# Minibinder edits at the PPPDE domain of sdu1

The target was the PPPDE domain of the Schizosaccharomyces pombe DeSI-like protein sdu1: MKVYINVYDLMPDSPVNKLAWTLGLGIYHTGLVLEGKEYAFGAHEIPGSTGVFATMPRPPLEGCRWRCSIALPNCTLPKPDVDRILIRLSQEFTGLSYSLLERNCNHFTNAAAIELTGSPIPSFLNRISRIGLAFPTITNALL

The starting design was a 78-residue minibinder: SMSKSERIKKAATALIRQLMILSSEEDEENMELVEKILKGEFSDEEIVEIVLDLIKKHPEKFQDPEKTMESLKKMLNE

The predicted pose of the binder on its target:
Amino acid sequence: MKVYINVYDLMPDSPVNKLAWTLGLGIYHTGLVLEGKEYAFGAHEIPGSTGVFATMPRPPLEGCRWRCSIALPNCTLPKPDVDRILIRLSQEFTGLSYSLLERNCNHFTNAAAIELTGSPIPSFLNRISRIGLAFPTITNALL
Amino acid sequence: SMSKSERIKKAATALIRQLMILSSEEDEENMELVEKILKGEFSDEEIVEIVLDLIKKHPEKFQDPEKTMESLKKMLNE
């Protein structure tokens, strides 16, 4: 099964944002595409339900712009095993558990990529959240 | 901040889209339903009733369907 990720830019289009993309310092959303569906994770306020969702690939996302698609290795798992992985991840990634720095959309996409293909997503996609966790005093002052 | 209607639409679309995590014959119908909700074709009350019916039809697809339904009803009455 072919697997790729769609990368979306969450910042306004500007010269600063274009430079940030070149340096891998942008703020990104990602979705994992498998068998004609895009899987992603987002916050919502309803308890007892997952934040994981499926759509058609490249859904219209308000405030986002599609930047690129990045191919991952093929998934060679049988369909029942893929379904078990997706169900388990959906139970782990609840809508209330969403956290910008610790459990965002890219953490879900990375977990799914590893389990489905054996390969993580490119590390620059979550670099800003890792910087924010490492320097909380500076991050709080700037944000 | 989001209005009550915006909160209801966000919650409803998230709950309908989780039904599509596994492939089913209803995927196309559920995608169309999300589009209609986002276009504003339904009132807040209609949206909540549609989603409550979907949860009752597929309770096994929700981690805690009773808690989810209770929270949707509370949101409508705020």
């Amino acid at each position: 099964m072919k697997v790729y990720i769609n990368v979306y830019d969450l910042m306004p289009d500007s010269p600063v944002n274009k430079l940030a993309w070149t340096l891998g310092l942008g703020i990104y959303h990602t979705g994992l595409v498998l068998e004609g569906k895009e899987y992603a994770f987002g916050a919502h306020e309803i308890p007892g339900s997952t934040g994981v969702f499926a759509t058609m690939p490249r859904p219209p996302l308000e405030g986002c712009r599609w930047r690129c698609s990045i191919a991952l290795p093929n998934c060679t798992l049988p369909k029942p095993d893929v379904d078990r992985i997706l169900i388990r991840l959906s139970q782990e990634f609840t809508g209330l558990s969403y956290s910008l720095l610790e459990r965002n959309c890219n953490h879900f996409t990375n977990a799914a990529a590893i389990e489905l293909t054996g390969s993580p997503i490119p590390s620059f996609l979550n670099r800003i959240s890792r910087i924010g966790l490492a320097f909380p005093t500076i991050t709080n002052a700037l944000l | 901040s989001m209005s009550k209607s915006e909160r209801i639409k966000k919650a409803a679309t998230a709950l309908i889209r989780q039904l599509m995590i596994l492939s089913s014959e209803e995927d196309e119908e559920n995608m169309e339903l999300v589009e209609k909700i986002l276009k504003g074709e339904f009132s807040d009350e209609e949206i909540v009733e549609i989603v409550l019916d979907l949860i009752k039809k597929h309770p096994e697809k929700f981690q805690d369907p009773e808690k989810t339904m209770e929270s949707l009803k509370k949101m409508l009455n705020e």

Binder helix 1 lay across the target strands bearing Lys37, Tyr39 and Val52 to Thr55, and met the target loop from His44 to Thr50. Binder helix 4 also touched that loop, while helix 2 reached target Lys37 and Met56. All structures and binding effects described here, however plausible, were predicted rather than measured. Residues belong to the binder unless marked as the target's.

## The end of helix 1 and helix 4

Round 1 put glycine in place of Leu22, which lay against target Asp83 and Ile87, and leucine in place of Lys67, which touched target Pro47. The variant was probably inferior by the score and was dropped. Leu67 retained its contact, while Gly22 formed backbone hydrogen bonds to target Lys37 and Tyr39 that may not have offset the lost packing.

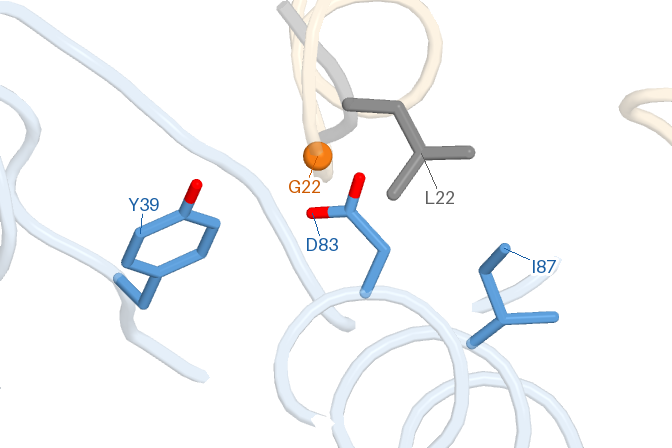
Glycine in place of Leu22 near target Tyr39, Asp83 and Ile87, with the old residue gray, the new orange and the target blue. The close-ups each come from a single predicted structure, whose polar contacts are dashed; the text follows the consensus of the predictions, so the two can differ.

Round 2 tested glutamate in place of Lys36, which had no stable target contact, and serine in place of Thr68, which touched target Ile46 and hydrogen-bonded to the target backbone at Pro47 and Gly48. The score was essentially unchanged, and neither edit was kept. Serine preserved both bonds, presumably through its hydroxyl, but lost the packing.

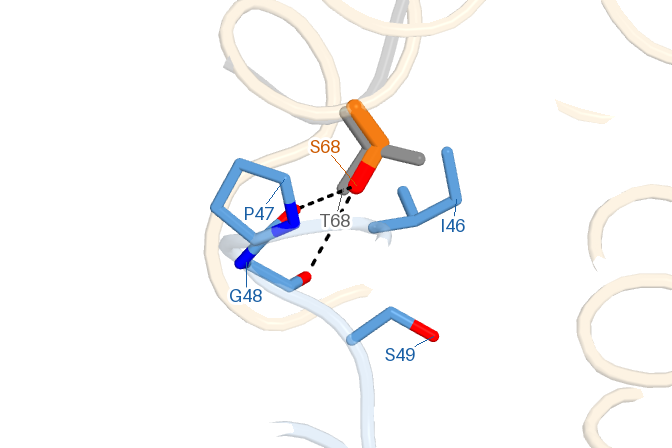
Serine in place of Thr68 near target Ile46 to Ser49.

Round 3 combined lysine in place of Leu22 with tryptophan in place of Ile21, which touched target Val52 and hydrogen-bonded to target Tyr39. This proved far inferior by the score. Trp21 reached target Leu86, Ile87 and Ser90, but Lys22 made little contact, and Arg17 lost its backbone bond to target Ala54. The large ring may have displaced helix 1.

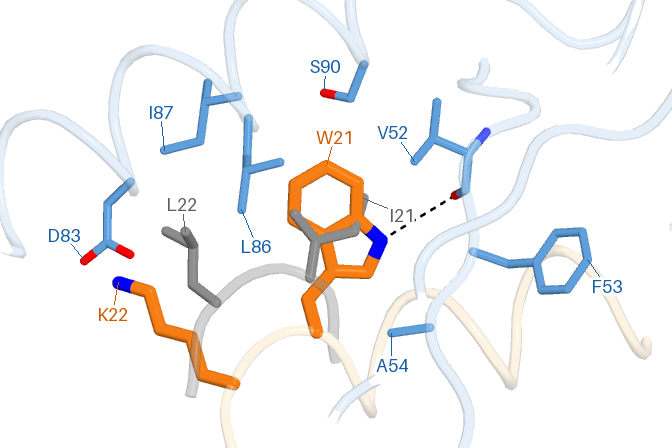
Tryptophan in place of Ile21 and lysine in place of Leu22 near target Val52, Asp83 and Ile87.

## Helices 1 and 2

Round 4 introduced leucine in place of Arg17, which rested on target Phe53 and Thr55, along with valine in place of Ile37 and arginine in place of Leu38, neither in steady target contact. Superior by the score, this replaced the start as the best design so far. Leu17 kept the packing and the backbone bond to target Ala54, and the other two gained no partners. An uncharged side chain may suit the aromatic patch, although no edit was isolated.

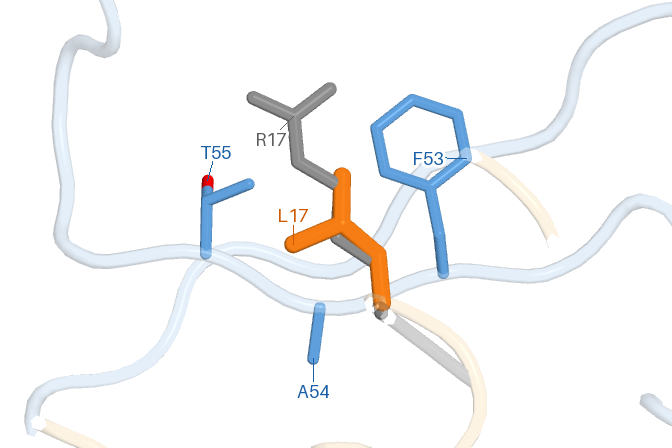
Leucine in place of Arg17 near target Phe53, Ala54 and Thr55.

Round 5 put asparagine in place of Ala11, which touched target Ile46, and tyrosine in place of Met31, then against target Thr55. The pair was slightly superior by the score and was carried forward. Asn11 added hydrogen bonds to the backbone and side chain of target Glu45, while Tyr31 covered target Thr55 and Met56. Either gain could have helped.

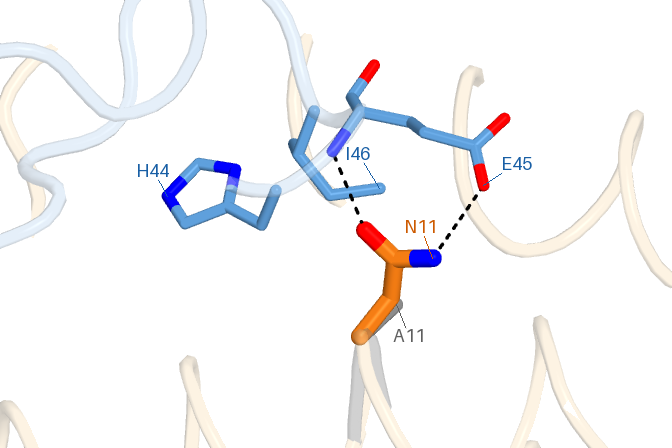
Asparagine in place of Ala11 near target His44, Glu45 and Ile46.

Round 6 tried serine in place of Asn11, the partner of target Glu45, and alanine in place of Asp27, which formed a salt bridge with target Lys37. By the score, the result was inferior. Ser11 touched only target Ile46 and Ala27 had no lasting contact, suggesting that one or both polar links mattered.

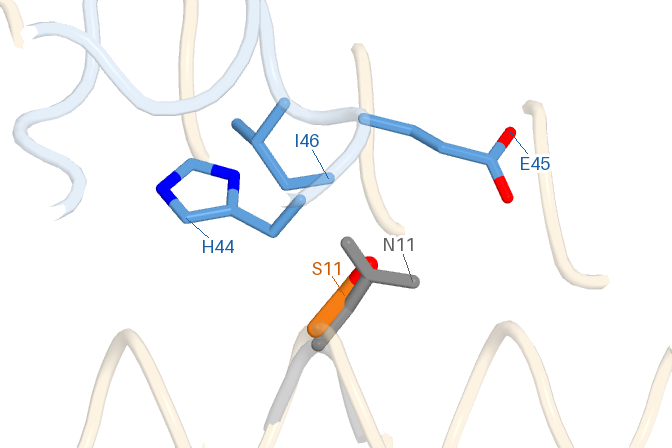
Serine in place of Asn11 near target His44, Glu45 and Ile46.

Round 7 placed glutamate in place of Tyr31, which covered target Thr55 and Met56, with glycine in place of Ser23 and glutamate in place of Lys67, both marginal contacts. The combination scored as inferior. Glu31 kept the packing partners and bonded to the backbone of target Met56, but the backbone bonds of residues 20 to 22 were lost or rearranged, perhaps because glycine loosened the loop.

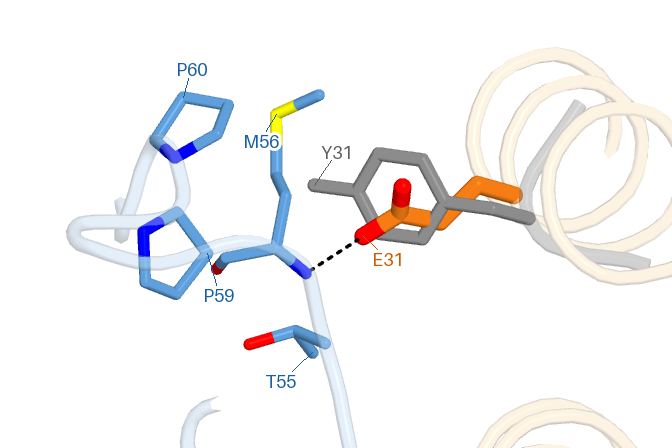
Glutamate in place of Tyr31 near target Thr55 and Met56.

## The salt bridges and the face of helix 1

Round 8 tested asparagine in place of Arg7, salt-bridged to target Glu45, and histidine in place of Asn11, hydrogen-bonded to the same residue. The variant was far inferior by the score and could not be placed reliably on the target. Altering both partners of that glutamate may have removed an anchor.

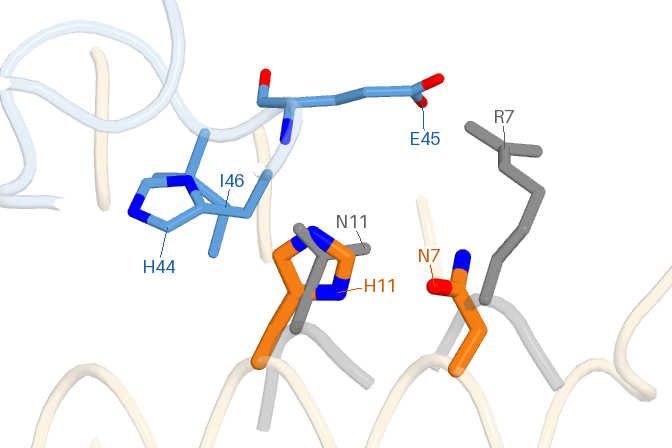
Asparagine in place of Arg7 and histidine in place of Asn11 near target His44 to Ile46.

Round 9 paired valine in place of Met20, which touched target Lys37 and Ala54, with tryptophan in place of Asp27, the charge partner of target Lys37. A far inferior score followed. Val20 kept its contacts and Trp27 spread over target Lys37 and Ala54 to Met56, but the salt bridge and the Leu17 backbone bond disappeared, possibly through lost charge and crowding.

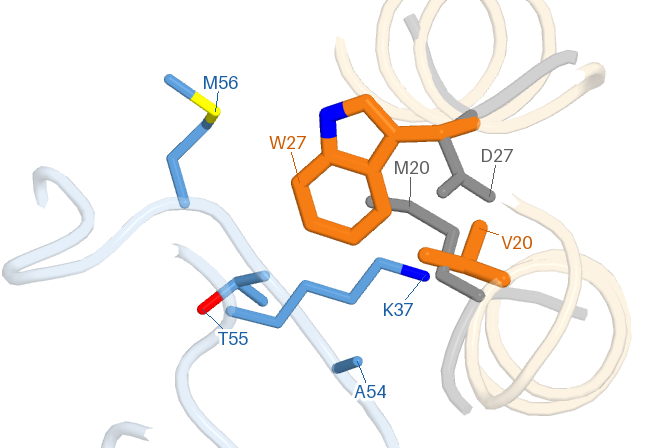
Tryptophan in place of Asp27 and valine in place of Met20 near target Lys37 and Ala54 to Met56.

Round 10 put leucine in place of Lys10, which lacked a steady partner, isoleucine in place of Asn11, beside target Glu45, and lysine in place of Tyr31, over target Thr55 and Met56. By the score it was far inferior, with no dependable binding geometry. Isoleucine cannot make asparagine's side-chain hydrogen bonds, which may have contributed.

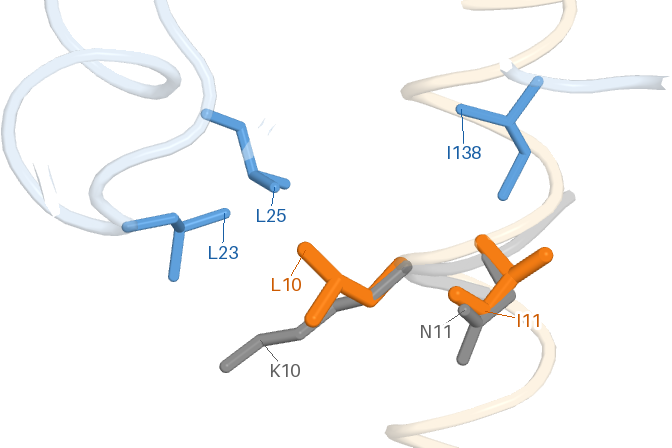
Isoleucine in place of Asn11 and leucine in place of Lys10, with the previous binder superimposed, near target Leu23, Leu25 and Ile138.

Round 11 introduced phenylalanine in place of Leu17, on target Phe53 and Thr55, and arginine in place of Leu22, on target Asp83 and Ile87. The pair ranked far inferior by the score. Phe17 still packed but lost the backbone bond to target Ala54, and Arg22 retained only target Ile87. The larger side chains may have unseated helix 1.

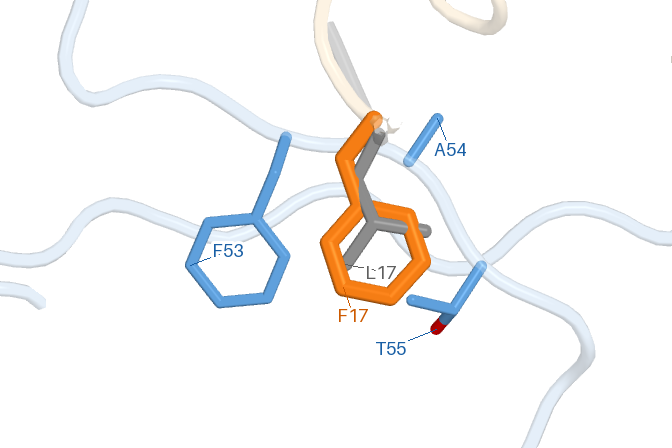
Phenylalanine in place of Leu17 near target Phe53, Ala54 and Thr55.

Round 12 tried tyrosine in place of Asp27, paired with target Lys37, and threonine in place of Gln63, which touched target Gln91. The score was inferior. Tyr27 lay against the lysine and bonded to the target backbone at Thr55 and Met56, while Thr63 only grazed target Gly48. These contacts apparently did not replace the salt bridge and the glutamine's packing.

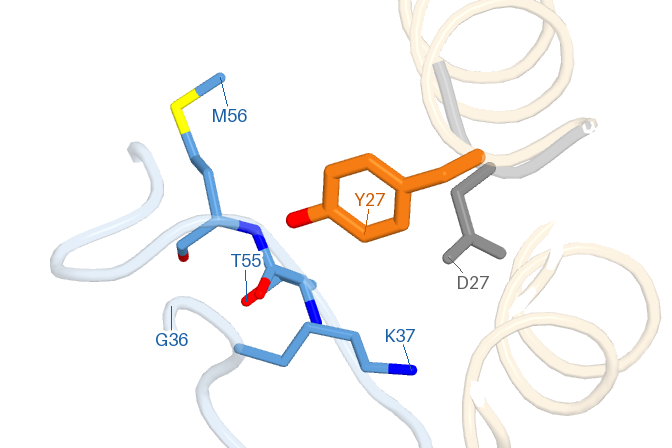
Tyrosine in place of Asp27 near target Lys37, Thr55 and Met56.

Round 13 combined valine in place of Asn11, bonded to target Glu45, with phenylalanine in place of Ile21, against target Val52. This variant was far inferior by the score. Val11 touched only target Ile46. Phe21 reached target Leu86, Ile87 and Ser90 as residue 17 lost its backbone bond, echoing tryptophan and suggesting that a ring fitted poorly here.

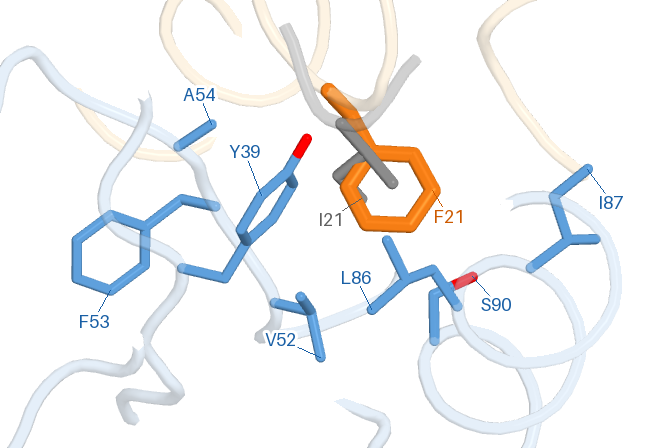
Phenylalanine in place of Ile21 near target Tyr39, Val52, Leu86, Ile87 and Ser90.

## Helix 1 and the rim of the interface

Round 14 put phenylalanine in place of Thr13, which had no stable contact, serine in place of Gln63, against target Gln91, and tyrosine in place of Lys67, which brushed target Pro47. It came out slightly inferior by the score. Phe13 found no partner, Ser63 bonded to the backbone of target Gly48 and Tyr67 rested on the proline. With gains and losses elsewhere, the contacts gave no clear explanation.

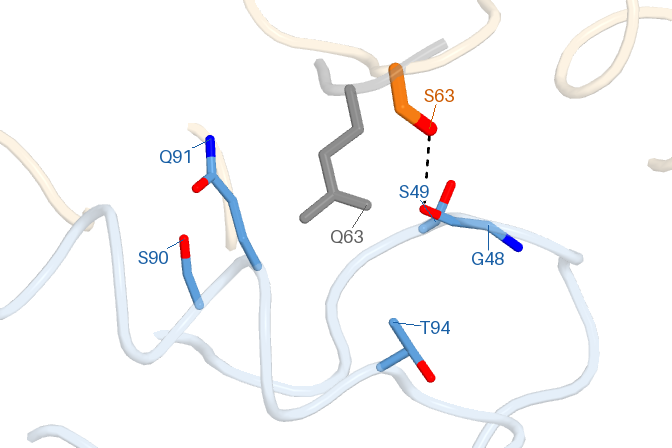
Serine in place of Gln63 near target Gly48, Ser90 and Gln91.

Round 15 tested alanine in place of Asn11, which touched target Glu45 and Ile46, and leucine in place of Arg38, which had no steady partner. The result was far inferior by the score, and its placement was uncertain. Lost hydrogen bonds could explain this only in part, since the starting design had carried both residues.

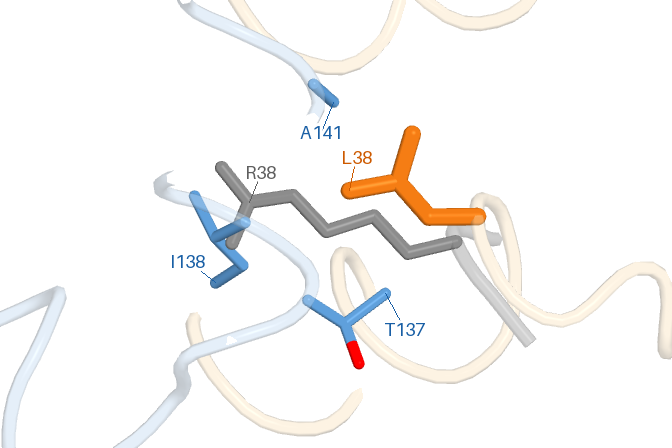
Leucine in place of Arg38, with the previous binder superimposed, near target Thr137, Ile138 and Ala141.

Round 16 introduced glycine in place of Leu17, on target Phe53 and Thr55, and glutamate in place of Lys67, at the edge of target Pro47. These edits scored as inferior. Glu67 remained marginal and Gly17 kept only its backbone bond, while Asn11 lost some contact with target Glu45. Glycine probably cost both packing and helix stability.

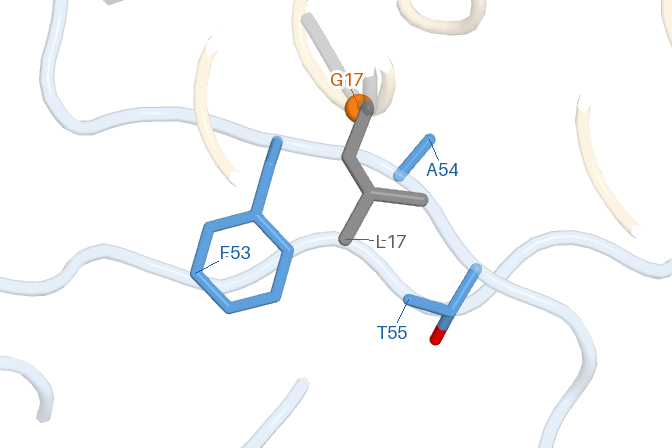
Glycine in place of Leu17 near target Phe53, Ala54 and Thr55.

Round 17, still built on the round 5 design, put methionine in place of Glu35, which had no lasting contact, and glycine in place of Ser71, which touched target Ile46. Slightly superior by the score, the pair was kept. Met35 gained no partner and Gly71 only skimmed the target loop, but Leu15 now met target Ile46, and Gln63 bonded to the target backbone at Ser90 and Gln91. The binder may have settled a little differently.

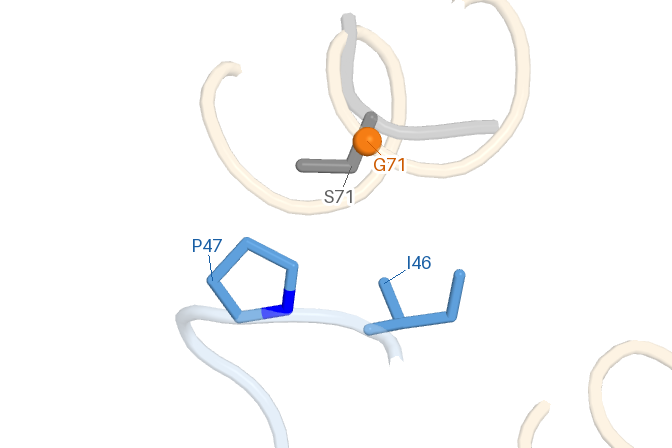
Glycine in place of Ser71 near target Ile46 and Pro47.

## The whole interface

The best design overall carried the edits of rounds 4, 5 and 17: SMSKSERIKKNATALILQLMILSSEEDEENYELVMKVRKGEFSDEEIVEIVLDLIKKHPEKFQDPEKTMEGLKKMLNE

It was far superior to the start by the score, and its interface was predicted with confidence. In that model, Lys10 also reached target Asn140 and Leu143, and Arg38 bonded to the backbone of target Pro60.

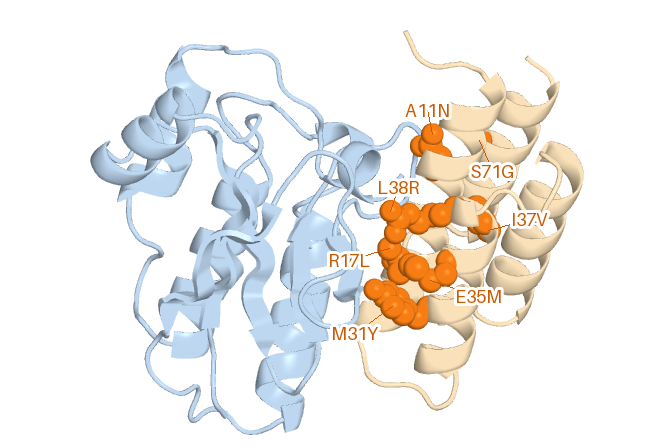
The final complex, with the target pale blue, the binder pale orange and side chains differing from the start as orange spheres.

The predictions favored an interface carried by helix 1 and its adjoining loop, with nonaromatic hydrophobic side chains at Leu17, Met20, Ile21 and Leu22, and backbone hydrogen bonds to target Lys37, Tyr39 and Ala54. Around these, they favored positive Arg7 and hydrogen-bonding Asn11 for target Glu45, negative Asp27 for target Lys37, and Tyr31 over target Thr55 and Met56. A hydroxyl at position 68 and a small residue at 71 suited the target loop. Although edits were never tested singly, the predictions disfavored variants that put aromatic rings at 17, 21 or 27, put glycine at 17 or positive charge at 22, or gave up Asn11.